Designing a minibinder for a Vibrionaceae DUF3617 family protein

The starting design is a 63-residue minibinder that lays two helices against a DUF3617 family protein from Vibrionaceae. All structures and binding outcomes here are computed predictions; none comes from an assay.

Target sequence: MTGLINKSVFTALILTSSHLHADSYDFKSGLWENSSTVEIIEIDAPPEVEKMMRSTFKKRMETETECYKSFASFLELDADQEFECKREIKRISASKVELEESCTGTDLTSKTVGEINLNGKTSTSTSTSEFETTFSDVLIKIKLKVVANGKYIGACN

Starting binder: MFSFMNKAVKNFIKRMIDGLIDFLEEVLEYAKKNGVDPDSSVVKALKFMIKKLKFYRRRIFKD

A model of the two together, with the target as the first chain:
């Protein structure tokens, strides 16, 4: 009886997905080269703490290649077992996807709002992440912006 | 892509935490060189802050 109920629910989900899954994205699957930079938008902390935090920052562009066999893998986010997260990914159009993510851990909370813009073989993306923690009874907030670009460079190997 | 962007944020935060630990350890070393009592409240507070930052670093990162 339990197996039949699970199969019925699974069948209903598949049919619902089939009817809603007609949409395509302006995205070419394959091997992509991605680059990003991170920028401090705001620090809310005592002045001495803010100076110290800013002094640890080094301007850095990160680059990697990744094989995306499907658009689903392009949107994928790693699970984090140390934090409880609520995540929502929303299609805006064939060319735009949005993310909202809120995470809670011991003495740390975060909220991220992000978007991906697609143009076939290229992508531009941004996110803003706000982190809040209490450290030795001092409330510290930091707001970060990520700017990322991607380009298709060939088939996956 | 969102995973790549989140990794960039994690790397940034890791570097910031490591920088904060290094700074506090330098302050602690300076205090020792200038004869500050190792059992004083200020030295104990420095050691506690370093311990707490290292705890957060281990919890957030796997290295």
């Amino acid at each position: 009886m339990t197996g039949l109920i699970n199969k019925s629910v699974f069948t209903a989900l598949i049919l619902t997905s089939s009817h809603l899954h007609a949409d395509s994205y302006d995205f070419k699957s394959g091997l992509w080269e991605n680059s990003s930079t991170v920028e401090i938008i705001e620090i809310d902390a005592p002045p001495e703490v803010e100076k110290m935090m800013r002094s640890t920052f080094k301007k850095r562009m990160e680059t990697e290649t990744e094989c995306y066999k499907s658009f689903a893998s392009f949107l994928e986010l790693d699970a984090d077992q140390e934090f409880e997260c609520k995540r929502e990914i929303k299609r805006i159009s064939a060319s735009k996807v949005e993310l909202e993510e809120s995470c809670t851990g011991t003495d740390l909370t975060s909220k991220t709002v992000g978007e991906i813009n697609l143009n076939g073989k290229t992508s531009t993306s941004t996110s803003t992440s706000e982190f809040e923690t209490t450290f030795s009874d001092v409330l510290i907030k930091i707001k970060l912006k990520v700017v990322a670009n991607g380009k298709y460079i060939g088939a996956c190997n | 892509m969102f995973s790549f962007m989140n990794k960039a944020v994690k790397n940034f935060i890791k570097r910031m935490i490591d920088g904060l630990i290094d700074f506090l350890e330098e302050v602690l070393e300076y205090a020792k060189k200038n004869g500050v009592d190792p059992d004083s409240s200020v030295v104990k507070a420095l050691k506690f802050m370093i311990k707490k930052l290292k705890f957060y670093r281990r919890r957030i990162f796997k290295d």

The binder's first helix makes most of the contacts. Its F2, F4, M5, F12 and M16 rest largely on the target's strands, while its L20 and F23 meet target M52. The second helix lies against target loops around F135, D107 and E82. Each variant is made from, and compared with, the best design so far, called the working design.

1. Binder I13 rests on target F131. Is I13V predicted to be an upgrade or a downgrade for binding? A downgrade. The valine leaves target F131 and only grazes L144, probably because it is too short to fill the space. The starting design stays.

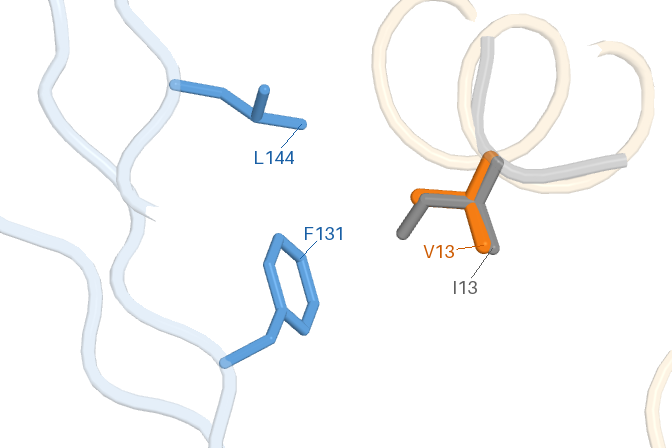
I13V near target F131 and L144, with the old side chain gray, the new one orange and target residues blue. These views use one predicted model apiece and draw its polar contacts as dashes; the discussion ignores those that don't recur across predictions.

2. Binder S3 hydrogen-bonds to target D78, F12 sits among target V38, I40, F57 and L144, R15 lies between target R60 and E62, and I60 brushes target L108. Might S3R+F12Y+R15D+I60Y be expected to bind more poorly? No, it should bind better, and it becomes the working design. Binder R3 forms salt bridges with target E66, E76 and D78, and Y12 adds contact with target R60. Binder D15 turns a like-charge encounter with that arginine into a salt bridge. Binder Y60 lies against target E82, F83 and L108 and hydrogen-bonds to T106 and D107. Better charge matching and fuller packing may both contribute.

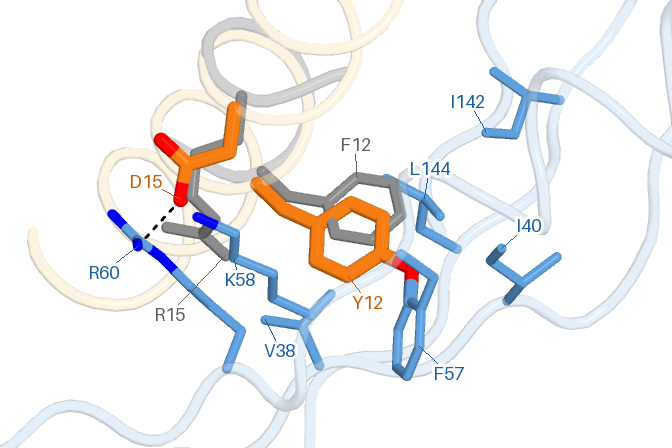
F12Y and R15D with target V38, I40, F57, R60 and L144.

3. Binder F4 covers target N34 to S36, E62 and E64, and L20 meets target M52, M53 and T56. Binder R59 pairs with target E82, which K62 skims. Would F4Y+L20F+R59E+K62D be predicted to bind better or worse? Worse, so it is set aside. Binder Y4 gains hydrogen bonds to target S36 and E62, but F20 retains only target M52, and the salt bridge to E82 disappears. Placing two acids near that glutamate may add to the cost.

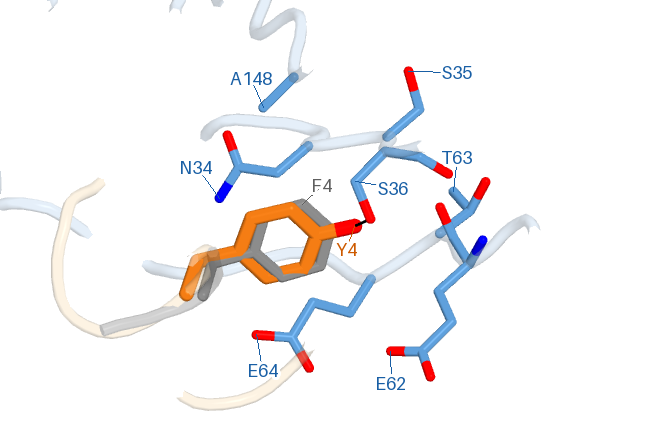
F4Y with target N34, S35, S36, E62 and E64.

4. Binder R3 forms salt bridges with target E66, E76 and D78. Does predicted binding go up, down or stay flat after R3A? Up, and the mutation is kept. The alanine preserves only the backbone hydrogen bond to target E76, while farther away binder L20 and F23 pick up target V49 and E48. The local contacts do not explain the gain, but those salt bridges appear dispensable.

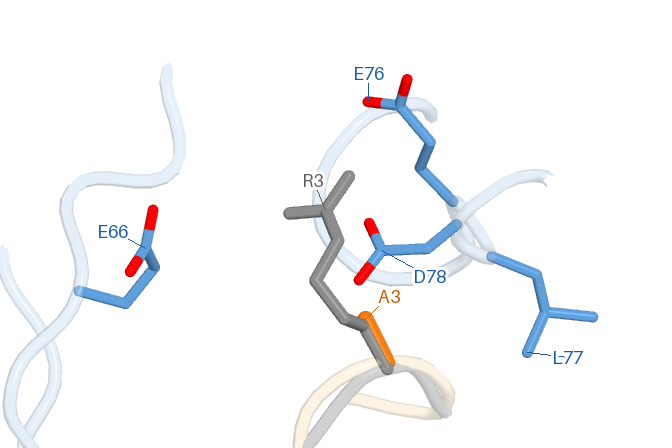
R3A beside target E66, E76, L77 and D78.

5. Binder V27 has no lasting contact with the target. Is V27K predicted to raise affinity? No, it is about unchanged, and valine stays. The lysine does pair with target E48, but a salt bridge at the edge of an interface may barely repay the cost of displacing water.

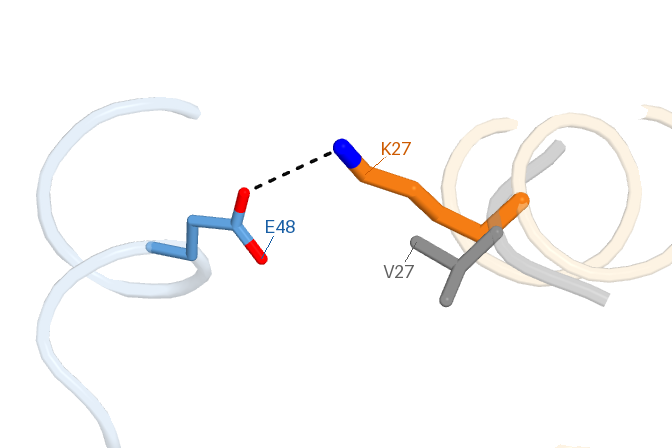
V27K and target E48.

6. Binder F2 nestles among target L75, L77, L99 and I116, Y12 lies by target V38, I40 and F57, and I13 and F61 both touch target F131. Is F2L+Y12F+I13R+F61E a predicted upgrade or downgrade? A large downgrade, and it is dropped. The binder adopts another pose, with its F12 on target L99 and S127, R13 paired with target E101, and L2 and E61 making little or no contact. Putting charges where hydrophobic side chains packed plausibly undermines the original fit.

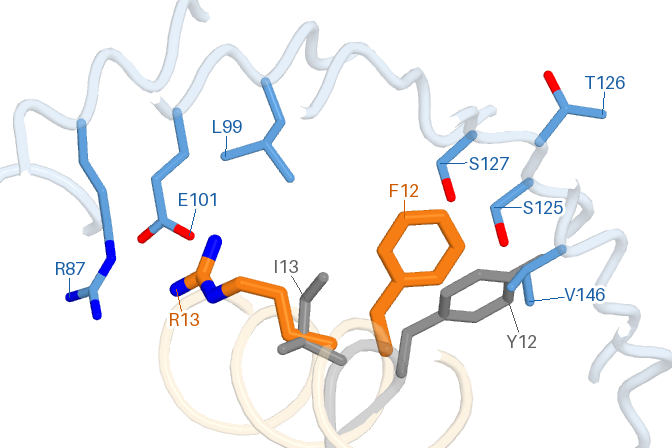
Y12F and I13R, the earlier binder overlaid on the variant's pose, with target R87, L99, E101 and S127.

7. Binder M1 touches target N34, F74 and I116, and A8 grazes target S36, V38 and E62. Binder Y60 and K62 both engage target E82, with Y60 also on F83 and L108. Might M1N+A8W+Y60I+K62N be expected to bind more poorly? Yes, far more poorly, and it is not kept. In a different pose, binder N1 meets target Y25, W8 meets target Y68 and I116, and I60 and N62 make no stable contact. The bulky tryptophan and weakened contacts at both ends are possible causes.

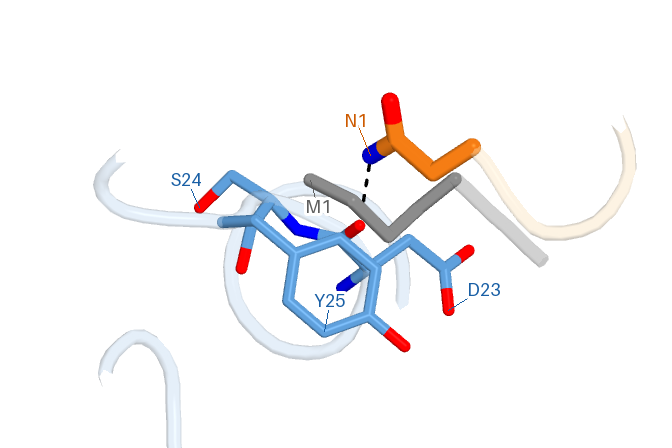
M1N, the earlier binder overlaid on the variant's pose, with target D23, S24 and Y25.

8. Binder G19 lightly touches target M52 and F57. Should someone ordering G19A expect better or worse binding? Much worse, so glycine stays. The binder is repositioned, with its alanine on target V38. Although alanine usually favors a helix, the original fit may leave no room for even a methyl group.

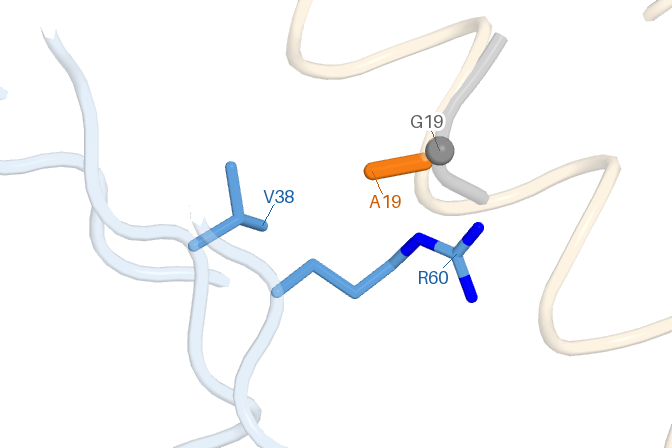
G19A, the earlier binder overlaid on the variant's pose, with target V38 and R60.

9. Binder F2 sits among target L75, L77, L99 and I116, D15 pairs with target R60, M49 touches target F135, and A45 makes no regular contact. Is predicted binding up, down or flat after F2R+D15N+A45P+M49L? Sharply down, and the variant is discarded. No reliable placement emerges, so new contacts cannot be read. A charge in a hydrophobic pocket and a proline within the second helix are both plausible liabilities.

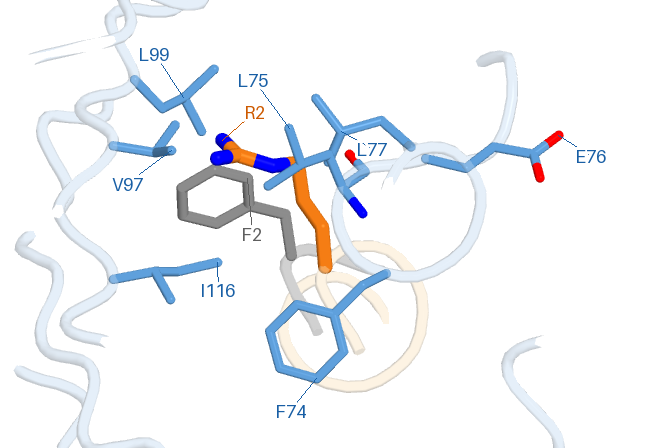
F2R, the variant overlaid on the earlier design's pose, with target L75, L77, L99 and I116.

10. Binder A3 bonds to target E76 through its backbone, V27 has no steady partner, and F48 touches target F135. Binder Y56 hydrogen-bonds to target T106, D107 and T133. Is A3R+V27K+F48Y+Y56I predicted to raise affinity? Yes, and it becomes the working design. Binder R3 regains its salt bridges, K27 pairs with target E48, and Y48 stays on target F135. Binder I56 trades hydrogen bonds for packing against target D107, L108 and F135. Since alanine outdid arginine at position 3 and V27K alone was neutral, the second-helix mutations may be responsible, though neither is isolated.

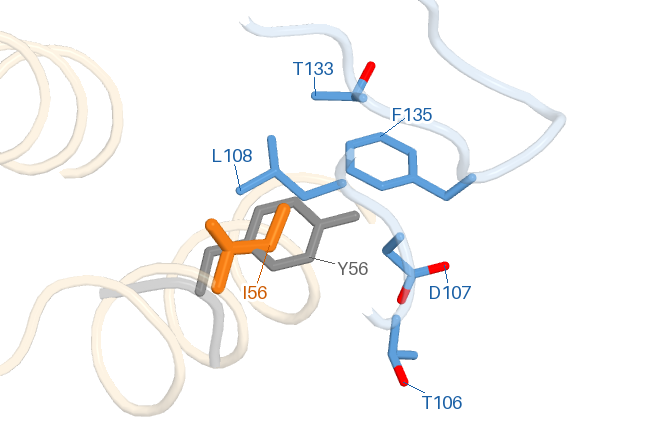
Y56I with target T106, D107, L108, T133 and F135.

11. Binder R3 pairs with target E66, E76 and D78, and K10 with target D80. Binder N11 skims target R60 and E62, while L20 rests on target V49, M52 and M53. Is R3F+K10E+N11A+L20A a predicted upgrade or downgrade? A downgrade, so it is left behind. Binder F3 lies on target L77 and D78, E10 and A11 lose contact, and A20 keeps only target M53. The arginine was dispensable before, so the lost leucine packing and the charge reversal are likelier explanations.

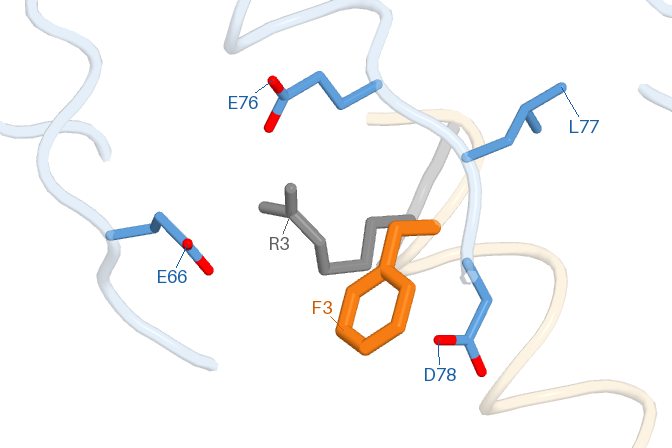
R3F beside target E66, E76, L77 and D78.

12. Binder D15, K52 and K62 pair with target R60, D107 and E82 respectively, and binder L20 touches target V49, M52 and M53. Might D15S+L20V+K52E+K62L be expected to bind more poorly? Yes, by a wide margin, and it is not adopted. Binder V20 keeps the same partners and S15 hydrogen-bonds to target R60, but all these salt bridges vanish. Their combined loss, with binder E52 now near acidic target D107, may explain the drop.

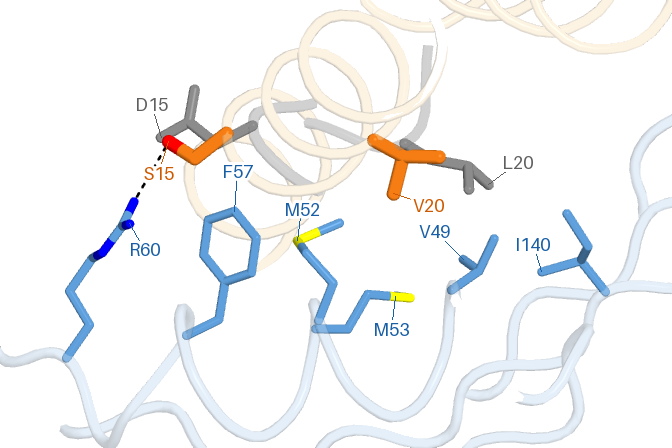
L20V and D15S with target V49, M52, M53 and R60.

13. Binder F4 spans target N34 to S36 and E62 to E64, with binder A8 just reaching that surface. Binder Y48 touches target F135, and F61 touches target L108 and F131. Would F4L+A8I+Y48L+F61N be predicted to bind better or worse? Worse, and the working design stands. Binder I8 gains packing around target S36 to V38, but L4 covers less, and L48 and N61 come away from the target. The added bulk seemingly cannot offset the missing aromatic rings.

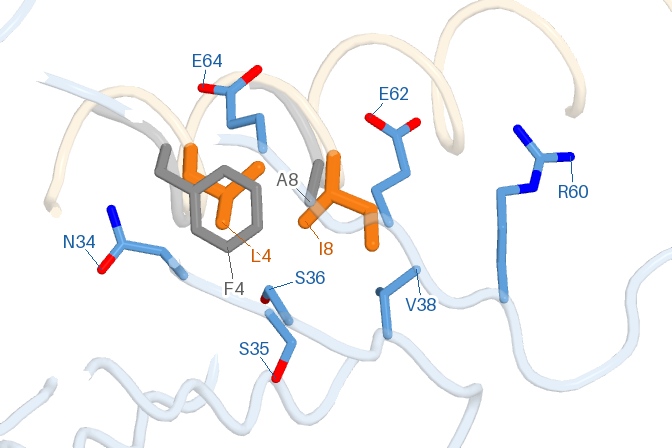
F4L and A8I with target N34, S35, S36, V38, E62 and E64.

14. Binder M16 sits among target I40, M53, F57 and I142. Binder I56 and Y60 flank target L108, and K62 pairs with target E82. Does predicted binding go up, down or stay flat after M16R+I56K+Y60W+K62H? Far down, so none is kept. Binder R16 loses target I40 and I142, W60 loses target E82 and F83, and H62 touches target E82 without a salt bridge. Binder K56 does pair with target D107, but charges at positions 16 and 56 probably suit their hydrophobic neighbors poorly.

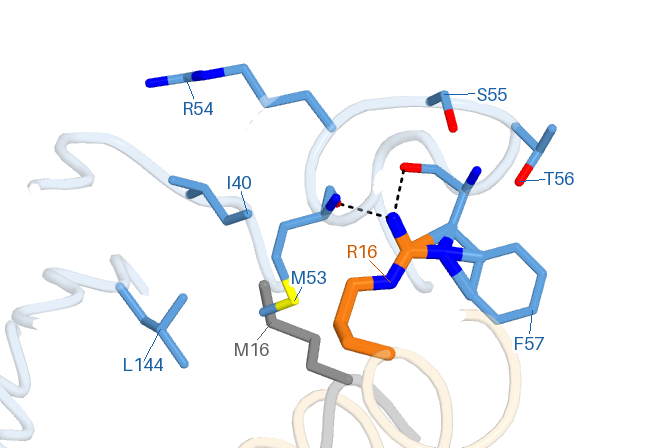
M16R with target I40, M53, F57 and L144.

15. Binder M1 touches target N34, F74 and I116, and F4 covers the strands around target S36 and E64. Binder M16 contacts target I40, M53, F57 and I142, and I56 contacts target D107, L108 and F135. Is M1N+F4N+M16I+I56L predicted to raise affinity? No, it lowers it and is passed over. The asparagines hydrogen-bond to target Y68, S36 and E64 but pack less, while binder I16 loses target M53 and L56 loses target F135. The polar bonds apparently fail to replace the lost packing.

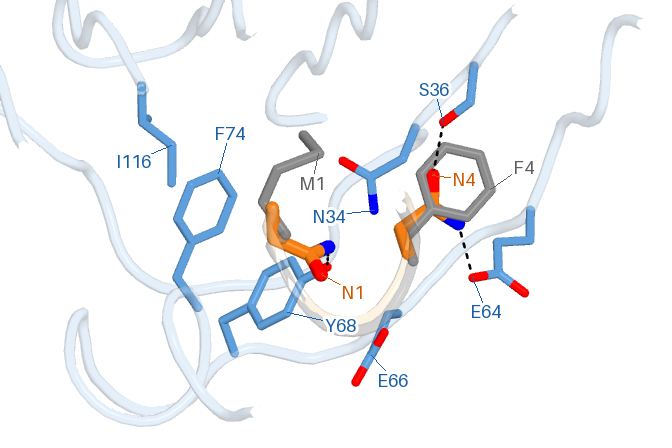
M1N and F4N with target N34, S36, E64, Y68, F74 and I116.

16. Binder N6 rests on target L77. Is N6D a predicted upgrade or downgrade? Neither; it is a sideways move, and asparagine stays. The similarly shaped aspartate keeps that contact but lies near acidic target E101. Any repulsion may be mild, or offset by binder F2 reaching target I89 and V97.

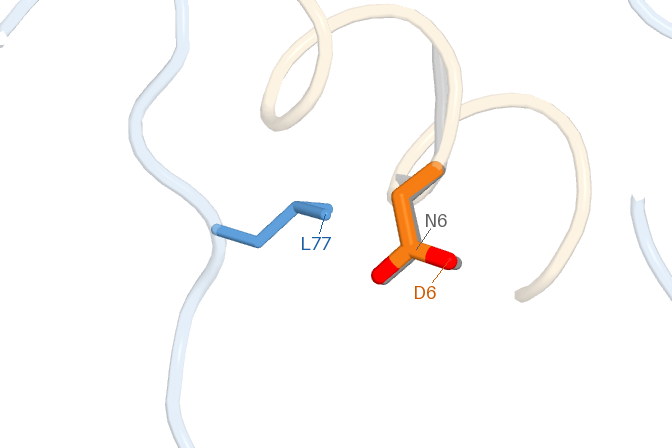
N6D beside target L77.

The best design overall is variant 10, which carries S3R+F12Y+R15D+V27K+F48Y+Y56I+I60Y. It has a confidently modelled interface and is predicted to bind far better than the starting design.

Final binder: MFRFMNKAVKNYIKDMIDGLIDFLEEKLEYAKKNGVDPDSSVVKALKYMIKKLKFIRRRYFKD

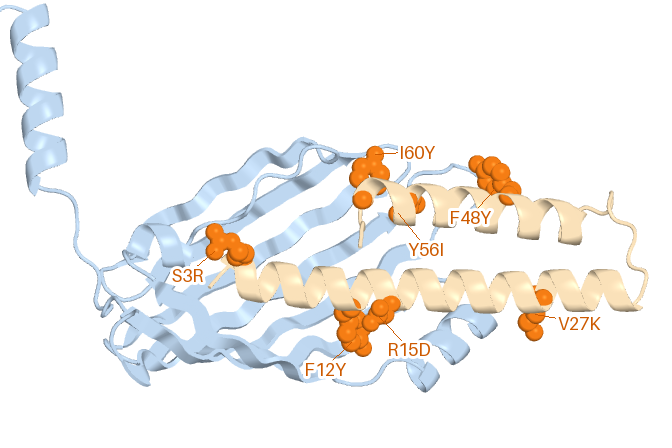
The whole final complex, with the target pale blue, the binder pale orange and side chains that differ from the start as orange spheres.

What does this target want from a binder? The predictions favor a continuous hydrophobic face on the first helix: M1, F2 and M5 near target F74, L75 and V146, F4 across the strands, and Y12, I13, M16 and L20 running from target V38 and F131 to M53. At the other end of the chain, they favor aromatic residues at binder positions 48, 60 and 61 and isoleucine at 56, covering target F135, F83 and L108. Around this core, the preferred binder charges are D15 opposite target R60, and K10, K52 and K62 opposite target D80, D107 and E82. Salt bridges from binder positions 3 and 27 appear optional.

The clearest things to avoid, each shown by a single mutation, are shortening binder I13 and adding a side chain at G19. Variants with several mutations also argue, less directly, against charges in the hydrophobic sites, acids facing the target's acidic loops, and giving up broad packing for a few hydrogen bonds.